Client: The target is a bacterial transcriptional regulator, possibly just one domain of it: MSLPADIAYRRDCLARHVLRHWRREEITEWLADPKHSEEYREDMRKRLNEQQKEIRRNERKPTAQQQV

The starting design is a 91-residue minibinder: PSKLEILKALNKSFWSTFKDVDSGEPSKKQLKKYMKIAEEFIEDAEDLVEELEEELEEEPEDEELKIAVLTGKDGLNYARNLIEDYEKELS

Consultant: Every structure and outcome here is computed, with binding judged from predicted interfaces rather than measured.

Client: What happens in the first round, with W15L and L82D in the binder?

Consultant: Predicted affinity falls. In the starting design, Trp15 on the first helix rests against the target's Cys13, Leu14 and His17, and Leu82 on the third helix against its Arg10. The variant cannot be placed reliably. Lost nonpolar surface is a plausible cause, though either substitution could be responsible.

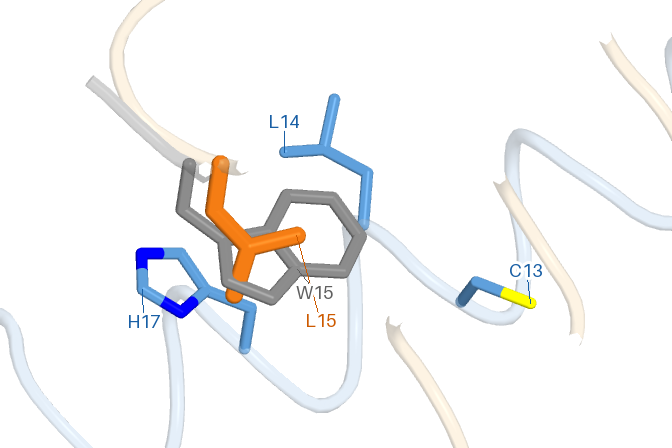
W15L overlaid on the earlier pose near target Cys13, Leu14 and His17, with the old side chain gray, the new one orange and target residues blue. These views use one predicted model apiece and draw its polar contacts as dashes; only those that persist from model to model count as bonds in the text.

Client: What about N81K, on the third helix?

Consultant: It ranks lower. Asn81 hydrogen-bonds to the target's Asp6 and Arg10 while lying against Tyr9. Lysine keeps those neighbours but trades the hydrogen bonds for a salt bridge to Asp6. An amide, able both to donate and to accept, seems better suited to a spot between opposite charges.

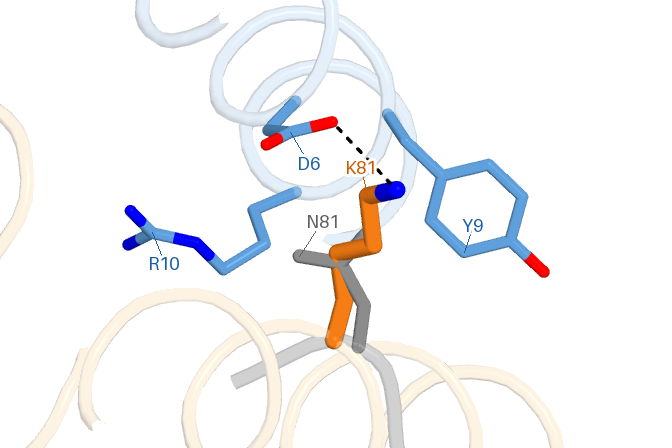
N81K beside target Asp6, Tyr9 and Arg10.

Client: And L70E with L82F?

Consultant: The ranking holds about level. Leu70, on the third helix, lies against the target's Arg20, whereas glutamate only grazes Arg20 and His21, forming no salt bridge. Phe82 covers the target's Arg10 as leucine does. New contacts elsewhere, including a backbone hydrogen bond from binder Lys19 to target Trp30, bring no net gain, so the starting design stays.

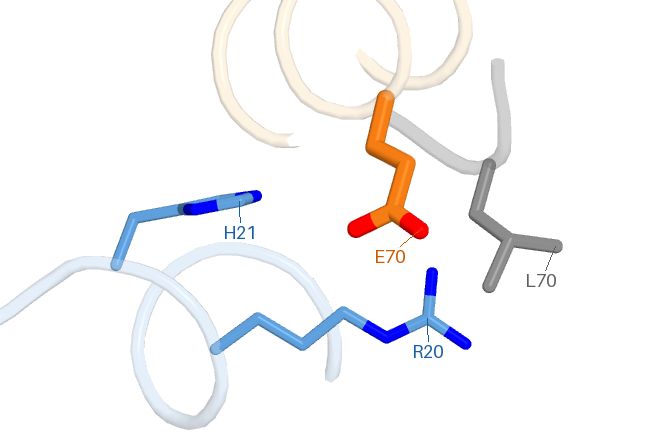
L70E beside target Arg20 and His21.

Client: How does W15F do alone?

Consultant: Predicted affinity is essentially unchanged, and the substitution is not kept. Phenylalanine retains the target's Leu14 and His17 but loses Cys13, and binder Asp74 no longer nestles against target Arg16. The smaller aromatic ring apparently covers enough of this patch.

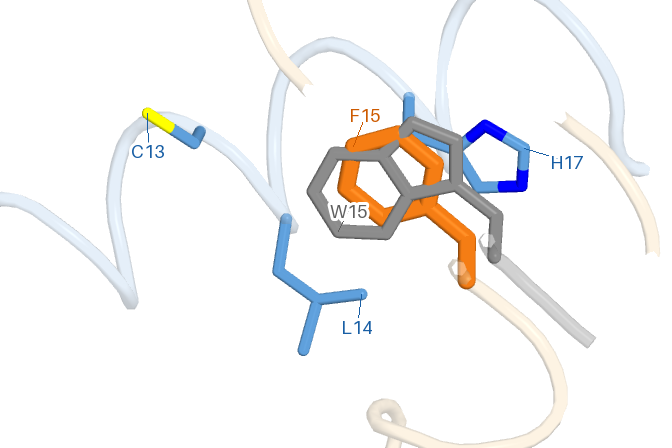
W15F with target Cys13, Leu14 and His17.

Client: What does D22Q do?

Consultant: The variant underperforms in silico. Asp22, in the loop after the binder's first helix, forms a salt bridge with the target's Arg10. With neutral glutamine there is no dependable binding pose, which suggests that the negative charge helps anchor this loop.

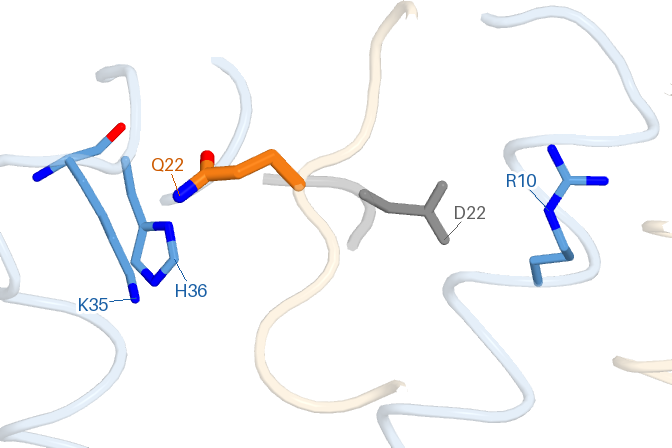
D22Q with target Arg10, Lys35 and His36.

Client: Suppose L82Y is paired with Y86G?

Consultant: The modelled interface deteriorates. Tyr82 still leans on the target's Arg10, while Gly86 loses the faint contact that Tyr86 makes with it. Glycine may loosen the third helix, or position 82 may accommodate a hydroxyl poorly, but this round cannot separate the two.

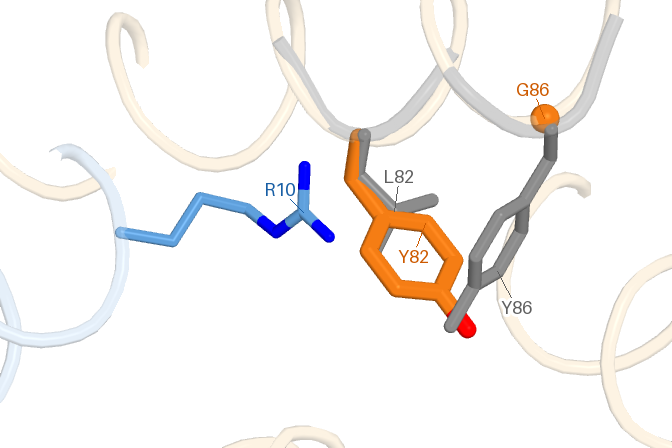
L82Y and Y86G around target Arg10.

Client: What comes of D74N and Y78W?

Consultant: Predicted affinity falls sharply, and no trustworthy pose emerges. On the third helix, Asp74 forms salt bridges with the target's Arg16 and Arg20, and Tyr78 fits against its Arg10 and Cys13. Asparagine removes the charge and tryptophan adds bulk, and either might disrupt the fit.

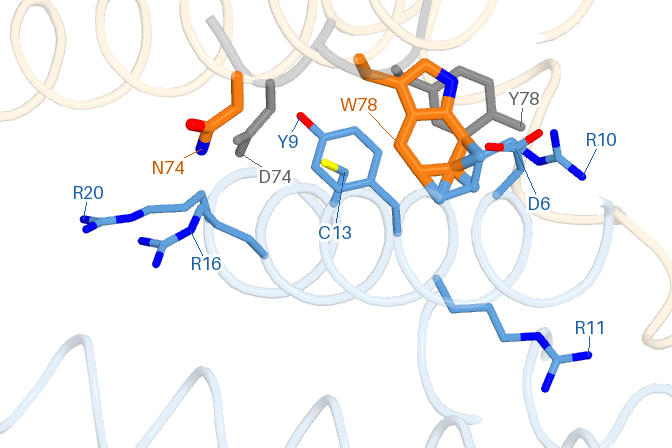
Y78W and D74N along the target stretch that includes Arg10, Cys13, Arg16 and Arg20.

Client: And D20F together with D22W?

Consultant: That pair ranks far lower. Asp20, at the end of the first helix, pairs with the target's Lys35, and Asp22 with its Arg10. Aromatic rings cannot form those salt bridges, which may be why the variant has no convincing placement. The damage cannot be divided between them.

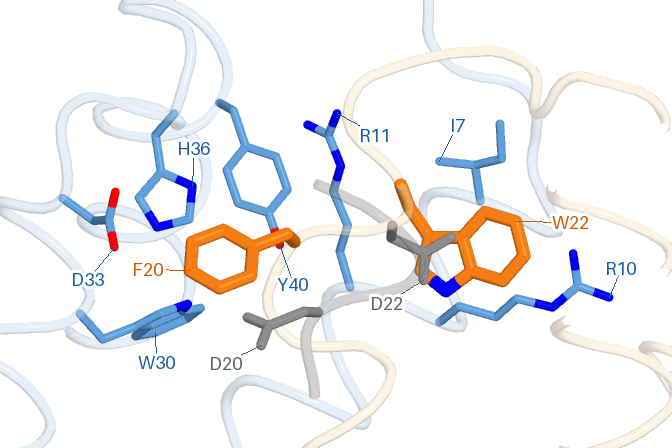
D22W and D20F among target residues including Arg10, Trp30, His36 and Tyr40.

Client: What if W15F is combined with E89Q?

Consultant: The modelled interface improves, making this the best design so far. Phe15 again sits on the target's Leu14 and His17, and position 89, late in the third helix, has no lasting target contact before or after. Binder Lys19 gains backbone hydrogen bonds to target Trp30 and Tyr40, and binder Asp20 settles against Lys35. Since W15F alone makes no difference, E89Q or the combination probably matters, by a route the contacts leave unclear.

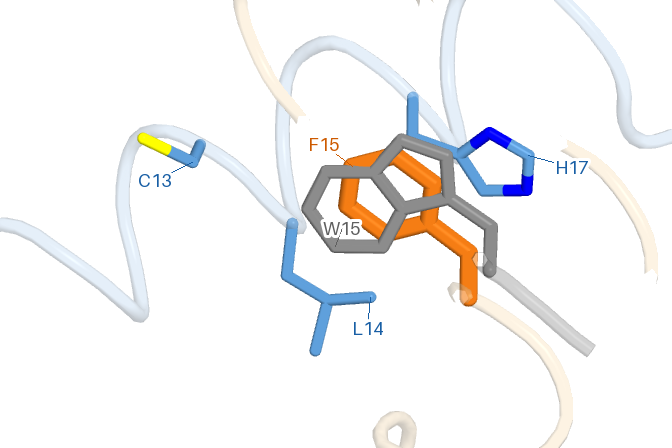
W15F against target Cys13, Leu14 and His17.

Client: Building on that, how do F15H and L82K fare?

Consultant: They underperform badly in silico, leaving the pose uncertain. Histidine puts a more polar ring where Phe15 meets the target's Leu14 and His17. Lysine puts a positive charge where Leu82 meets its Arg10. Weaker packing and charge repulsion are both reasonable suspects.

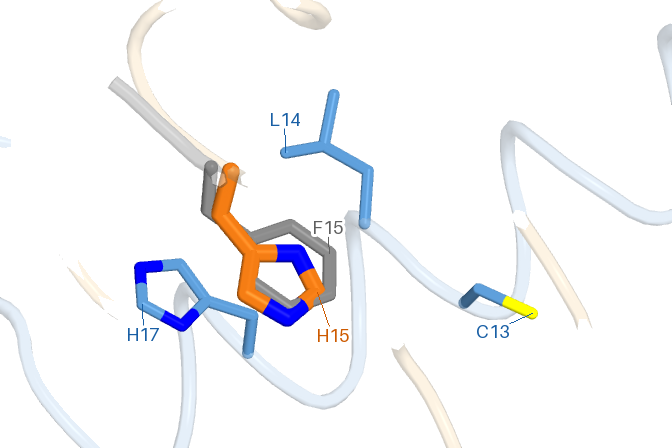
F15H overlaid on the earlier pose, with target Cys13, Leu14 and His17.

Client: What about K19E with N77I?

Consultant: Predicted affinity falls steeply, with no reliable pose. Besides its backbone hydrogen bonds, Lys19 on the first helix lies against the target's Trp22, while Asn77 on the third touches its Tyr9. Glutamate might seem attractive near the target's Lys35, but lysine's long chain may suit Trp22 better. The branched isoleucine could equally be the problem.

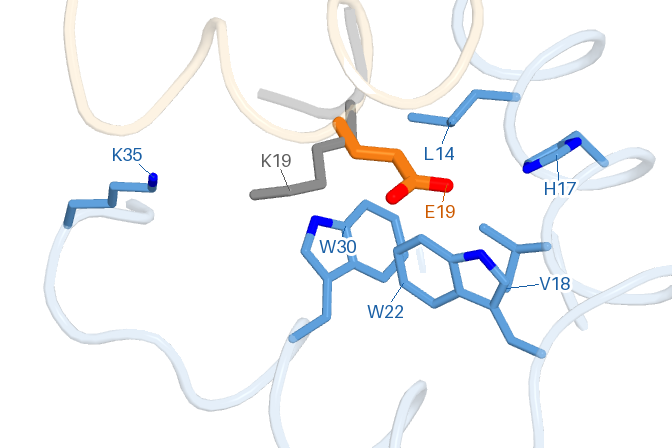
K19E overlaid on the earlier pose, with target residues including Trp22, Trp30 and Lys35.

Client: How does Y86Q do?

Consultant: It ranks much lower. Tyr86 only brushes the target's Arg10, and glutamine makes no persistent contact. Binder Asp22 loses its packing against Arg10, although Asp74 gains contact with target Cys13 and Asn77 a hydrogen bond to target Tyr9. These shifts hardly explain so large a drop. Perhaps the ring supports the binder's own structure around Arg10.

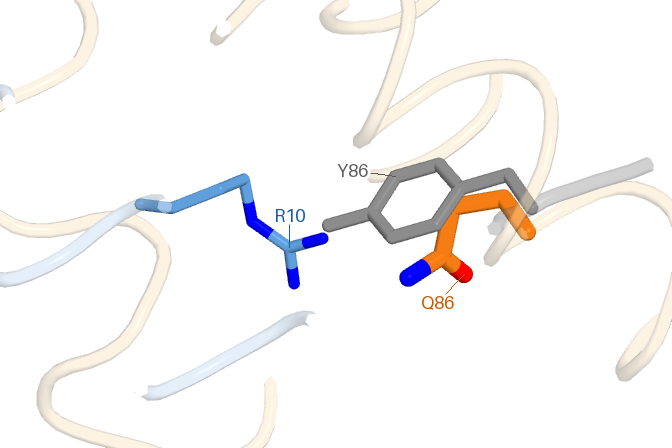
Y86Q near target Arg10.

Client: And I67F?

Consultant: The modelled interface deteriorates. Ile67, early in the third helix, sits against the target's Arg20, while phenylalanine merely skims Arg20 and His21. The larger, flat ring seems to fit less snugly than the branched chain.

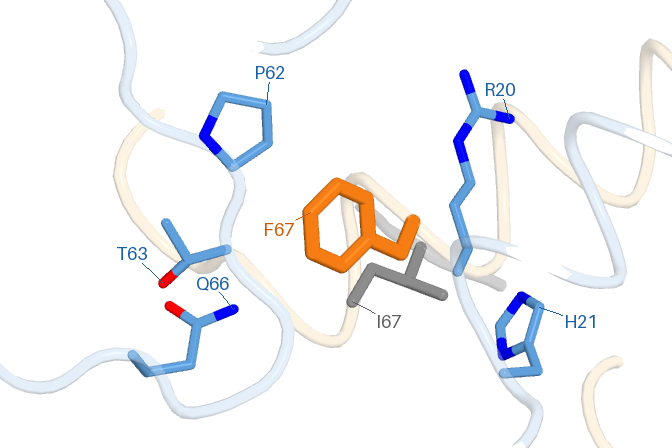
I67F with nearby target residues including Arg20 and His21.

Client: What is the effect of D85N?

Consultant: There is a large fall in predicted affinity. Asp85, on the third helix, forms a salt bridge with the target's Arg10 despite sitting near its negative Asp6. Asparagine still touches Asp6 but loses the bridge, and binder Asn81 loses its hydrogen bond to Asp6. The attraction to Arg10 appears to outweigh the nearby repulsion.

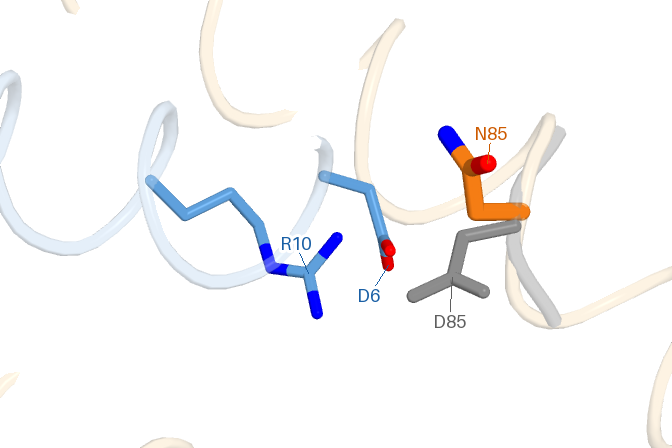
D85N with target Asp6 and Arg10.

Client: What does D74H do?

Consultant: It heavily underperforms the best design so far in silico. Asp74 bridges the target's Arg16 and Arg20, and with histidine there the binder finds no well-defined position. This single substitution, like the earlier pair containing D74N, points to a need for negative charge here.

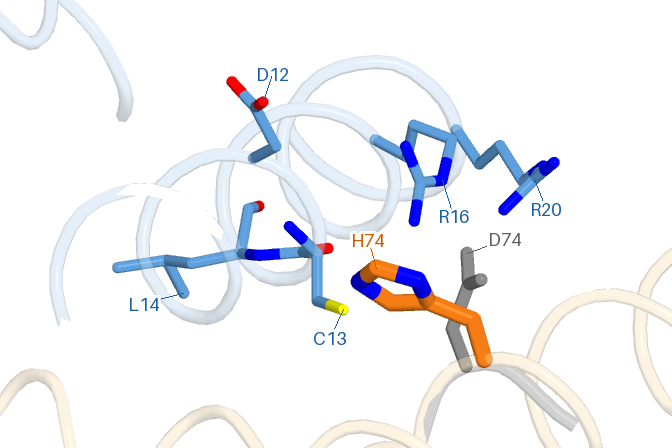
D74H overlaid on the earlier pose, with target residues including Cys13, Arg16 and Arg20.

Client: How about E63R with N77G?

Consultant: Predicted affinity rises, and both substitutions are carried forward. Glu63, at the start of the third helix, has no stable target contact, whereas arginine forms a salt bridge with the target's Glu59. Gly77 largely gives up asparagine's contact with target Tyr9, and binder Asp74 now touches target Cys13. The new bridge might help, or glycine might let the helices settle together more closely.

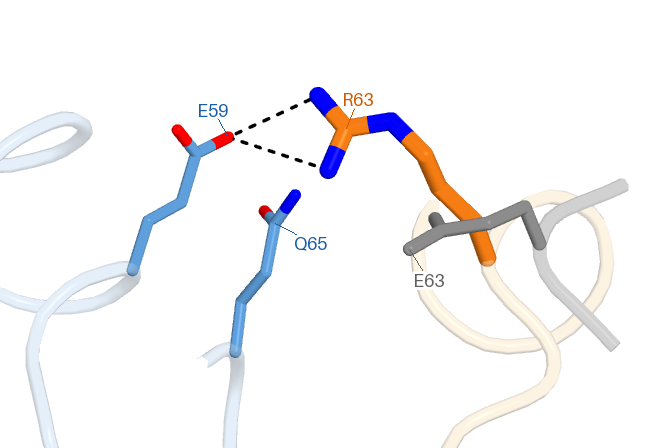
E63R with target Glu59 and Gln65.

Client: What happens with R63N?

Consultant: It ranks about the same, so Arg63 stays. Asparagine loses the salt bridge to the target's Glu59 and makes no regular contact in its place. That bridge therefore looks dispensable, and the previous gain more likely comes from N77G, from removing Glu63, or from both.

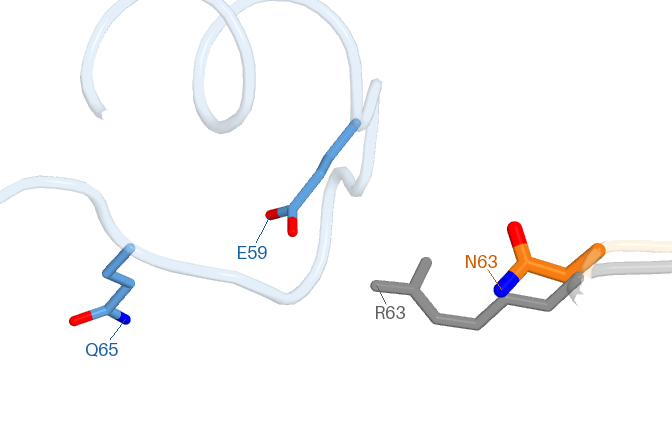
R63N with target Glu59 and Gln65.

Client: And T71S?

Consultant: It outperforms the best design so far in silico and is kept. Thr71, on the third helix, hydrogen-bonds to the target's His21, and serine reaches both His17 and His21. Binder Ile67 also gains packing against target His21, and Asp74 against Arg16. Shedding the methyl group probably gives the hydroxyl room to sit between the histidines.

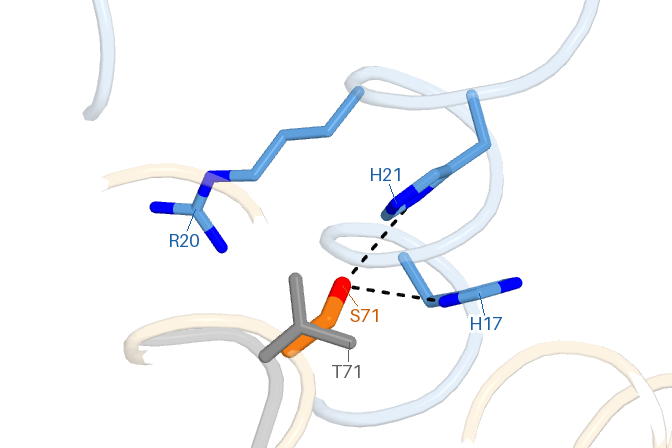
T71S with target His17, Arg20 and His21.

Client: Which design is best overall?

Consultant: The one carrying W15F, E63R, T71S, N77G and E89Q. It ranks far higher than the starting design, with a confidently predicted interface: PSKLEILKALNKSFFSTFKDVDSGEPSKKQLKKYMKIAEEFIEDAEDLVEELEEELEEEPEDRELKIAVLSGKDGLGYARNLIEDYEKQLS

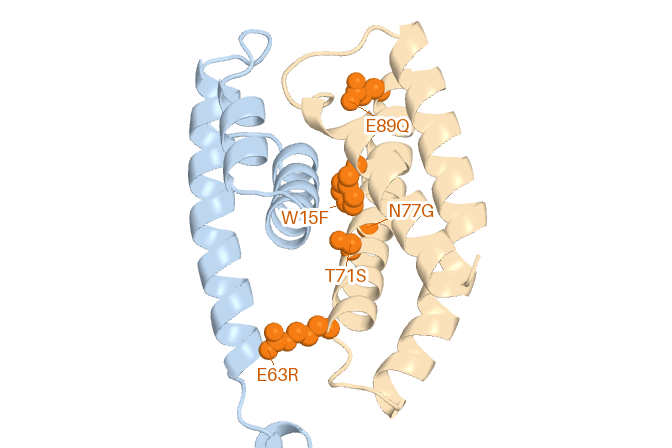
The whole final complex, with the target pale blue, the binder pale orange and the side chains that differ from the start as orange spheres.

Client: What does this target want from a binder?

Consultant: The predictions favor acidic side chains facing its arginines: binder Asp22 and Asp85 at Arg10, and Asp74 at Arg16 and Arg20. Replacing any of them alone lowers predicted affinity. Binder Asp20 pairs with the target's Lys35, though its own contribution is not isolated.

They also favor an aromatic ring at binder position 15, over the target's Cys13, Leu14 and His17. Position 81 suits an amide between Asp6 and Arg10, position 71 a small hydroxyl between His17 and His21, and position 67 a branched nonpolar chain against Arg20. Binder Lys19, Tyr78 and Leu82 supply further packing, but are only ever changed alongside other residues.

The modelled results argue against neutralizing the aspartates, putting lysine at 81 or a bulky ring at 67, and discarding Tyr86 just because it makes so little contact with the target.